Side-chain changes in a minibinder against a bacterial DUF4304 domain-containing protein

Target sequence: MQNVRTQLKEHLVPELRNLGFKGSFPHFRRLHEQRIHLLTFQFDKYGTGRFIIELAVAPRGPFTTSWGKEIAEGKLTAHDLNERQRLCAKEGSDHWFSVEPHINETVDEVLELLQTQGQKFLESKN

Starting binder sequence: VPVDYRRYSDNELRRRAYQFIRQPPSPEVARNFARALEARRRRYEDDYNWDYFSEFFRKRYLA

Co-folded model of the target and the binder:
């Protein structure tokens, strides 16, 4: 279980930073024009070593959640938004990624999905 | 026929939670919805949005 977070920090997070995402694990932000692209790792409560990635988009500046909490731009996470896009190999599926058996294959899959399916979602909100 | 909120997508369920906070449904509907939120929250670790909505409805309708 500890291993999934460590493996993501070592193998996937550097690639997210190469794409311009900043922040502290598991929450990342990337500024793009008048929007904030939000990316958050979500973990399986049953401790299976699986994870998902949720994307969201917010306008620049302070954000007010649907329950009335105001959050500074630099502190916002995908979990603060109601409308999210889950990265998955098949749209609408309940797919979970795993760091096993081969983290590099998972990293490649995530990056491909982020730059295709994810980019499409992030651009639709712009 | 009662709505089965457990079949809602995550986005639909969060959207409905926001709507029900602003315009509360009948107590029976609210209790059913609160139970669905509680079940959904159990899937995920450390999701503040789910924690907030689940606690909001649990305290008001299930306590």
């Amino acid at each position: 279980m500890q291993n999934v977070r460590t493996q993501l920090k070592e193998h996937l997070v550097p690639e997210l930073r190469n794409l311009g995402f900043k922040g502290s694990f598991p929450h990342f932000r990337r500024l793009h024009e008048q929007r904030i692209h939000l990316l958050t790792f979500q973990f399986d409560k049953y401790g299976t070593g699986r994870f998902i990635i949720e994307l969201a988009v917010a306008p620049r500046g302070p954000f007010t959640t649907s329950w009335g909490k105001e959050i500074a731009e630099g502190k916002l996470t995908a979990h603060d938004l109601n409308e999210r896009q889950r990265l998955c190999a098949k749209e609408g599926s309940d797919h979970w990624f795993s760091v096993e058996p081969h983290i590099n294959e998972t990293v490649d899959e995530v990056l491909e999905l982020l730059q295709t399916q994810g980019q499409k979602f992030l651009e639709s909100k712009n | 026929v009662p709505v089965d909120y457990r079949r809602y997508s995550d986005n639909e369920l969060r959207r409905r939670a926001y709507q029900f906070i602003r315009q509360p449904p009948s107590p029976e509907v609210a209790r059913n919805f609160a139970r669905a939120l509680e079940a959904r929250r159990r899937r995920y670790e450390d999701d503040y949005n789910w924690d907030y909505f689940s606690e909001f409805f649990r305290k008001r309708y299930l306590a």

Nothing here was measured: all structures and effects on binding are computed predictions.

Do N11D and E45D make the starting complex less stable? Binder Asn11 rests against target Glu83 and hydrogen-bonds to Arg84's backbone; binder Glu45 salt-bridges target Arg5 and bonds through its backbone to Gln42 and Phe43. Yes, predicted stability falls, so the start remains the working design. The mutant cannot be placed reliably, but Asp11 may repel Glu83, and the shorter Asp45 may reach Arg5 poorly.

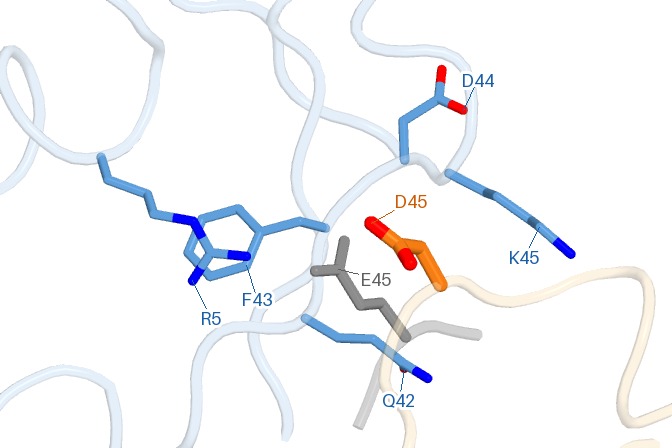
E45D near target Arg5, Gln42 and Phe43, with the old side chain gray, the new one orange and target residues blue. Here and below, any dashes link polar atoms that lie close in one sampled model; only those that persist from model to model count as bonds in the text.

Do E45P and F53L loosen the binder's hold? Its loop residue Glu45 pairs backbones with target Phe43, while Phe53 in helix 3 touches target Asn82. Yes, the modelled hold is reduced. The new contacts are uncertain, though proline's lack of both charge and a backbone NH could matter.

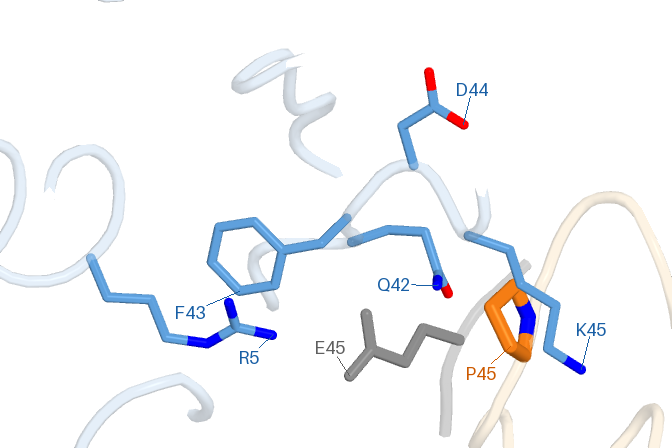
E45P overlaid on the earlier pose, near target Arg5 and Phe43.

Is Y48I, replacing a helix 3 tyrosine that leans on target Trp67, a gain or a loss? It is a predicted gain and enters the working design. Ile48 leans on the same tryptophan, so the contacts do not explain the improvement.

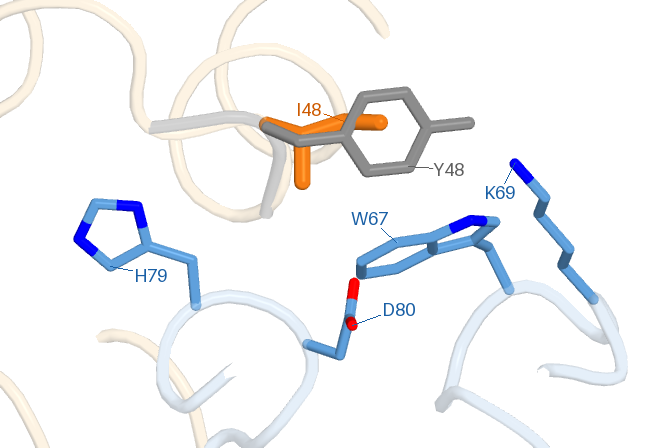
Y48I beside target Trp67, His79 and Asp80.

Would Y18A and R42W hurt how the binder sticks? Its Tyr18 in helix 1 touches target Ser66, and Arg42 in helix 2 grazes target Lys45 and Tyr46. No, they are expected to help, and both are kept. Ala18 makes little contact, Trp42 lies against Lys45, and binder Phe53 takes over from Ile48 on target Trp67. Removing a positive charge near Lys45 may help, but neither change can be credited alone.

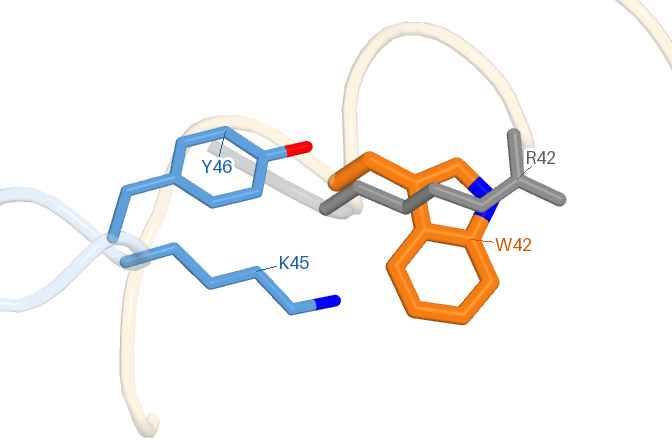
R42W beside target Lys45 and Tyr46.

Do R15K and D47W enhance affinity, reduce it or leave it alone? Binder Arg15 salt-bridges target Glu83, while the loop's Asp47 touches target His79 and salt-bridges Arg84. Predicted affinity drops sharply. No dependable arrangement emerges; tryptophan cannot keep the Arg84 bridge and may crowd the site.

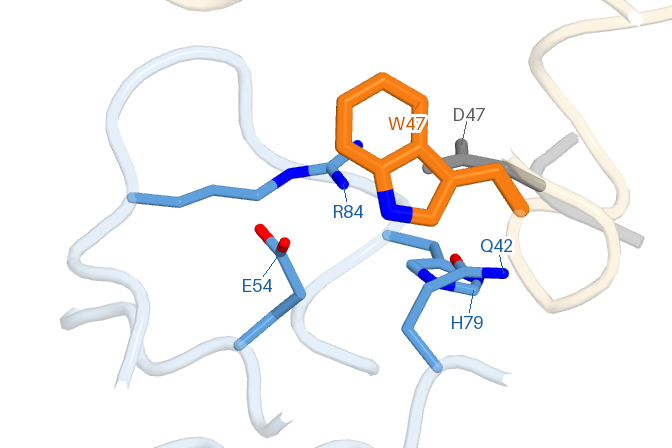
D47W overlaid on the earlier pose, near target His79 and Arg84.

Does I48N destabilize the association, given that binder Ile48 now only brushes target His79 and Asp80? Yes, the computed association is less stable. Asn48 makes no lasting target contact, and this polar residue may support helix 3 less well.

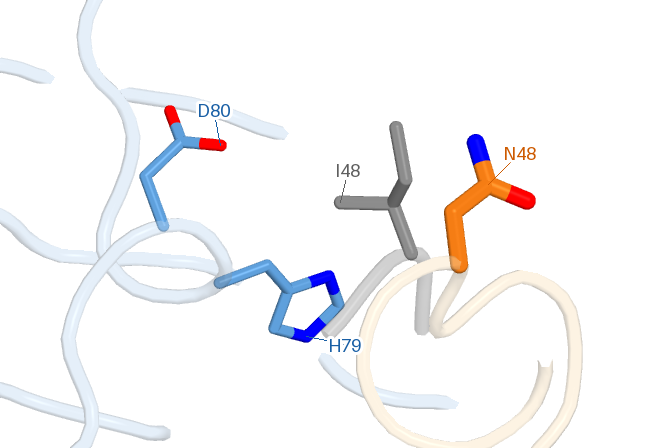
I48N beside target His79 and Asp80.

Do R14Q and Y44F weaken the hold? Binder Arg14 lies against target Asn82 and Arg84, bonding to Asn82's backbone. Binder Tyr44 nestles among target Gln42, Arg86 and Trp96, hydrogen-bonding to Arg86. Yes, the predicted hold is far weaker. The geometry is unresolved, but glutamine's shorter reach and phenylalanine's missing hydroxyl could each cost a hydrogen bond.

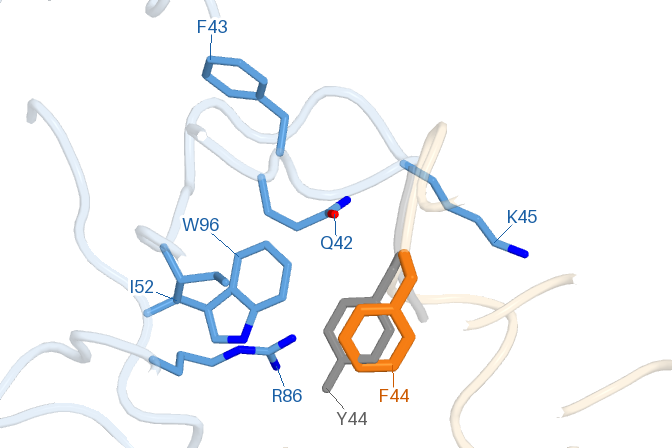
Y44F among target Gln42, Arg86 and Trp96.

Are N11H and Y52R a gain or a loss? Binder Asn11 bonds to target Arg84's backbone, and Tyr52 in helix 3 rests on target Trp67. The prediction is a heavy loss. With no trustworthy placement, the reasons are tentative: histidine may not fit asparagine's site, and arginine gives up an aromatic contact.

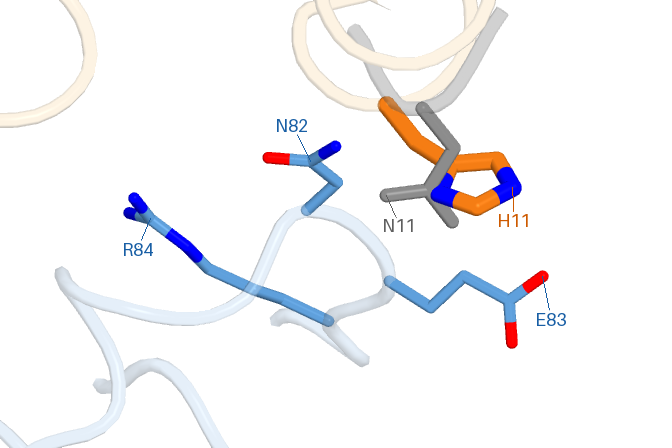
N11H beside target Asn82, Glu83 and Arg84.

Would R41A and W42Q hurt binding? In helix 2, Arg41 sits near the similarly charged target Lys45, which binder Trp42 touches. No, they are predicted to help, and both join the working design. Ala41 and binder Gln42 only skim Lys45, while binder Asn49 gains a bond to target Leu81's backbone. Reduced repulsion is plausible, and the tryptophan appears dispensable in this pairing.

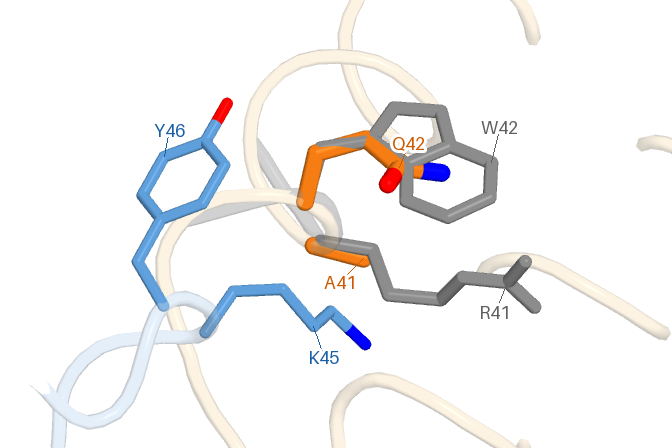
R41A and W42Q beside target Lys45 and Tyr46.

How do E45I and N49F affect affinity? Binder Glu45 pairs with target Arg5; Asn49 in helix 3 touches target Trp67 and hydrogen-bonds to Asn82 and the backbones of His79 and Leu81. They greatly reduce computed affinity. Where the mutant sits is unclear, but neither hydrophobic side chain can supply those polar interactions, a likely cause.

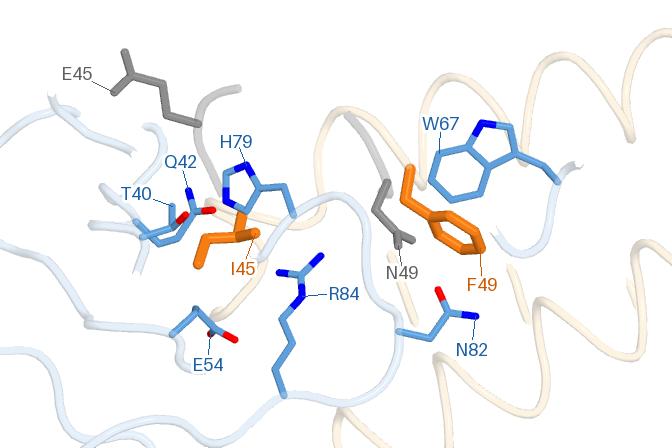
E45I and N49F overlaid on the earlier pose, with target Trp67, His79 and Asn82.

Do A41E and Q42D, at binder positions that scarcely reach target Lys45, make the complex less stable? Yes, much less stable in the prediction. Neither acid salt-bridges Lys45, and binder Asn49 loses its bond to target Leu81. The local contacts hardly explain so large a drop, though extra negative charge might unsettle the binder's adjacent acidic loop.

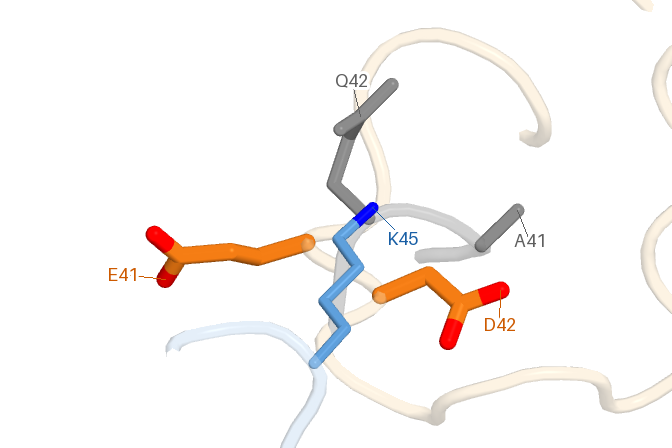
A41E and Q42D with target Lys45.

Do R14K and E45Q reduce the binder's grip? Its Arg14 contacts target Asn82 and Arg84, and its Glu45 pairs with target Arg5. Yes, the modelled grip weakens. Lys14 keeps the Asn82 bond but no longer lies against Arg84; Gln45 keeps its backbone bonds but loses the salt bridge and its packing against target Phe43. Preserving those hydrogen bonds seems insufficient.

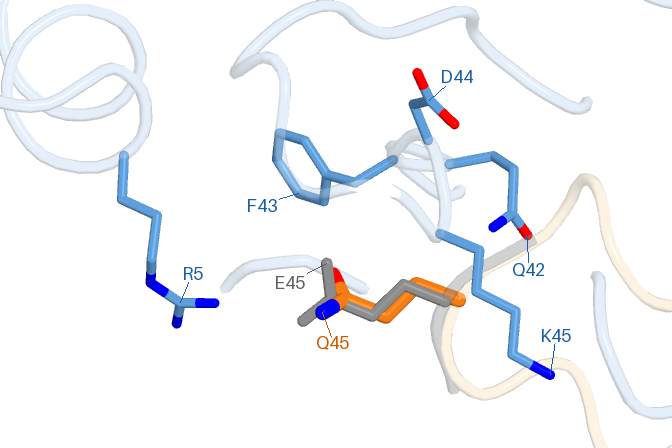
E45Q near target Arg5, Gln42 and Phe43.

Does binding gain or lose from I48P, where the binder's isoleucine lightly touches target His79 and Asp80? It is predicted to lose. Pro48 actually makes closer contact with His79, so the cost may lie in proline's constraint on the backbone entering helix 3.

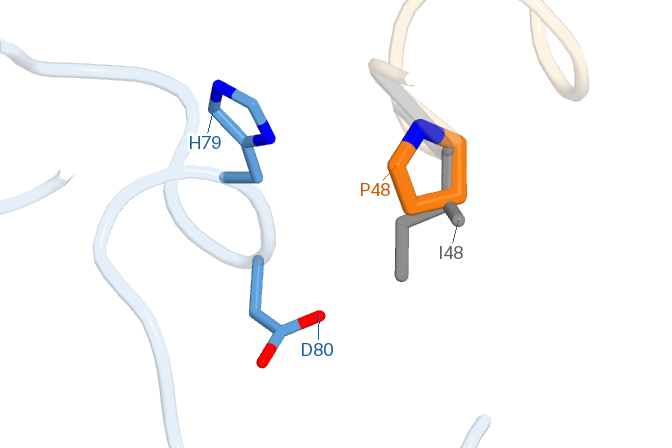
I48P beside target His79 and Asp80.

Would N11D and N49M harm binding? Both binder asparagines hydrogen-bond to the target's backbone, Asn11 at Arg84 and Asn49 at His79 and Leu81. Yes, severe harm is expected. Asp11 retains only glancing contact, and Met49 lies against target Trp67 and Asp80 through Asn82 without hydrogen bonds. Binder Arg15 also loses its bridge to target Glu83. The added packing, and a new bridge from binder Asp46 to target Arg5, apparently cannot compensate.

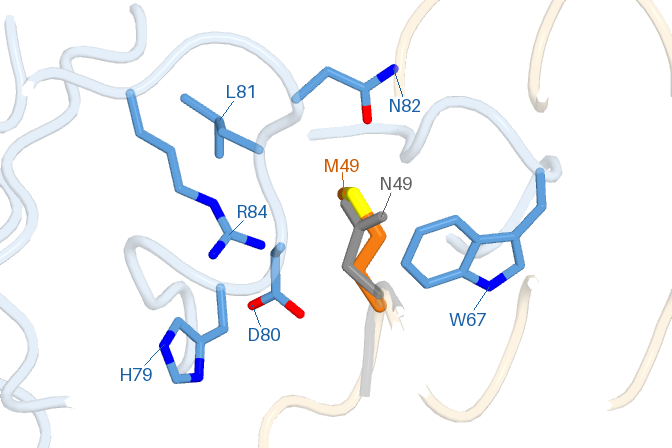
N49M among target Trp67, His79, Leu81 and Asn82.

Are D46L and D47E favorable, unfavorable or neutral for affinity? In the binder's loop, Asp46 grazes target His79, while Asp47 rests on it and salt-bridges target Arg84. They are predicted to be strongly unfavorable. No clear binding mode results; glutamate may be too long despite keeping the charge, or leucine may disturb the loop.

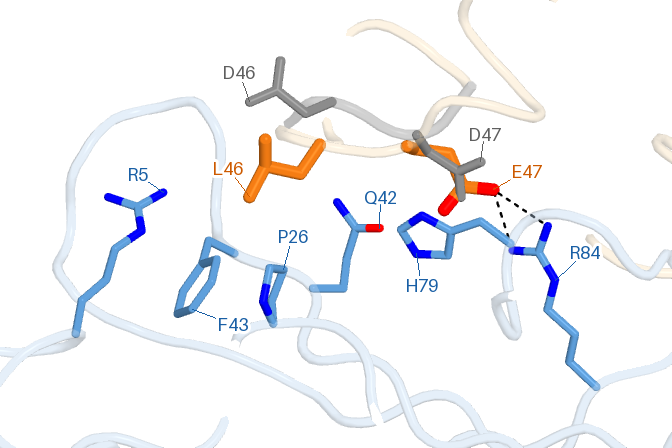
D46L and D47E overlaid on the earlier pose, near target Arg5, His79 and Arg84.

Do R14T and E45V destabilize the association? Binder Arg14 bonds to target Asn82's backbone, and binder Glu45 engages target Arg5. Yes, computed stability falls steeply. The contacts cannot be assigned, but both short, branched replacements probably leave those partners unsatisfied.

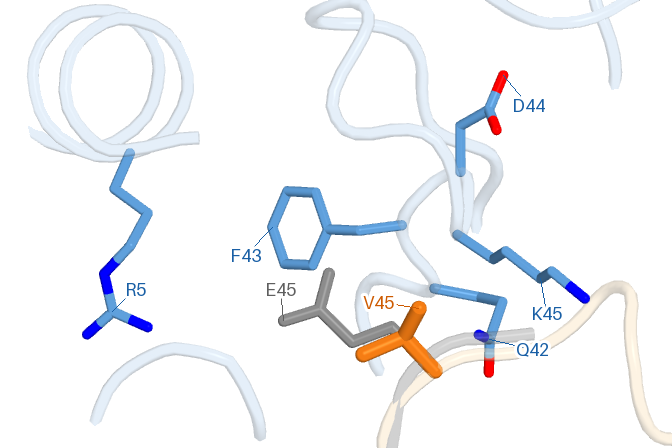
E45V near target Arg5, Gln42 and Phe43.

Does R14D alone loosen the hold, replacing the arginine that lies along target Asn82 and Arg84? Yes, the predicted hold is greatly reduced. The mutant has no convincing placement. Although an acid might seem a better neighbor for Arg84, arginine's reach and hydrogen bonding probably matter more, and target Glu54 and Glu83 may repel aspartate.

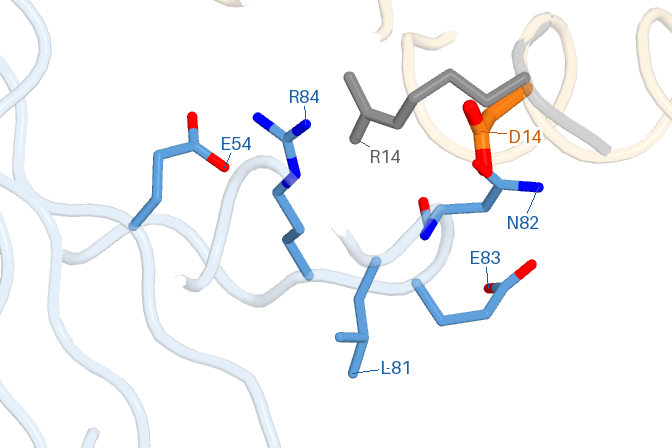
R14D overlaid on the earlier pose, near target Glu54, Asn82, Glu83 and Arg84.

The best design of the series carries Y18A, R41A, R42Q and Y48I, and is predicted to bind far better than the start: VPVDYRRYSDNELRRRAAQFIRQPPSPEVARNFARALEARAQRYEDDINWDYFSEFFRKRYLA

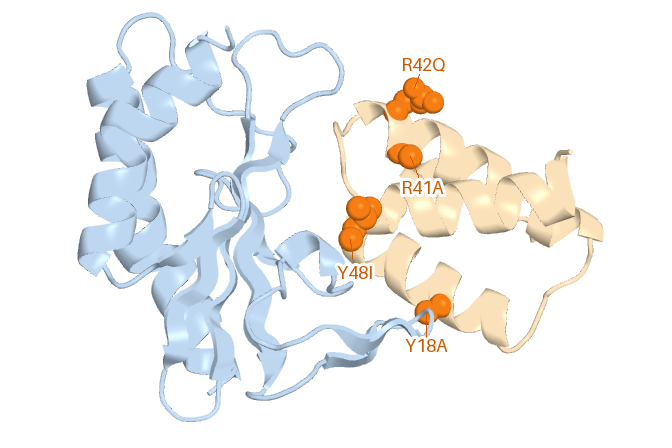
The final complex, with the target pale blue, the binder pale orange and side chains that differ from the start as orange spheres.

The predictions favor a binder that meets the target's stretch from His79 to Arg84 with well-fitted polar side chains: Asn11, Arg14 and Asn49 for hydrogen bonds to its backbone, and Arg15 and Asp47 for salt bridges. In the binder's loop, they favor Tyr44 against target Trp96 and Arg86, and Glu45 reaching target Arg5. The binder's aromatic Tyr52 and Phe53 cover target Trp67. Of these positions only Arg14 is changed alone, so the others' individual importance is inferred.

The predicted gains come at positions with lighter contact: isoleucine at binder position 48 over tyrosine, asparagine or proline, and, as parts of paired changes, alanine at 18 and uncharged residues at 41 and 42. The predictions argue against acids at 41 and 42 together, shortening Arg14, and trading the interface's hydrogen bonds and salt bridges for hydrophobic bulk.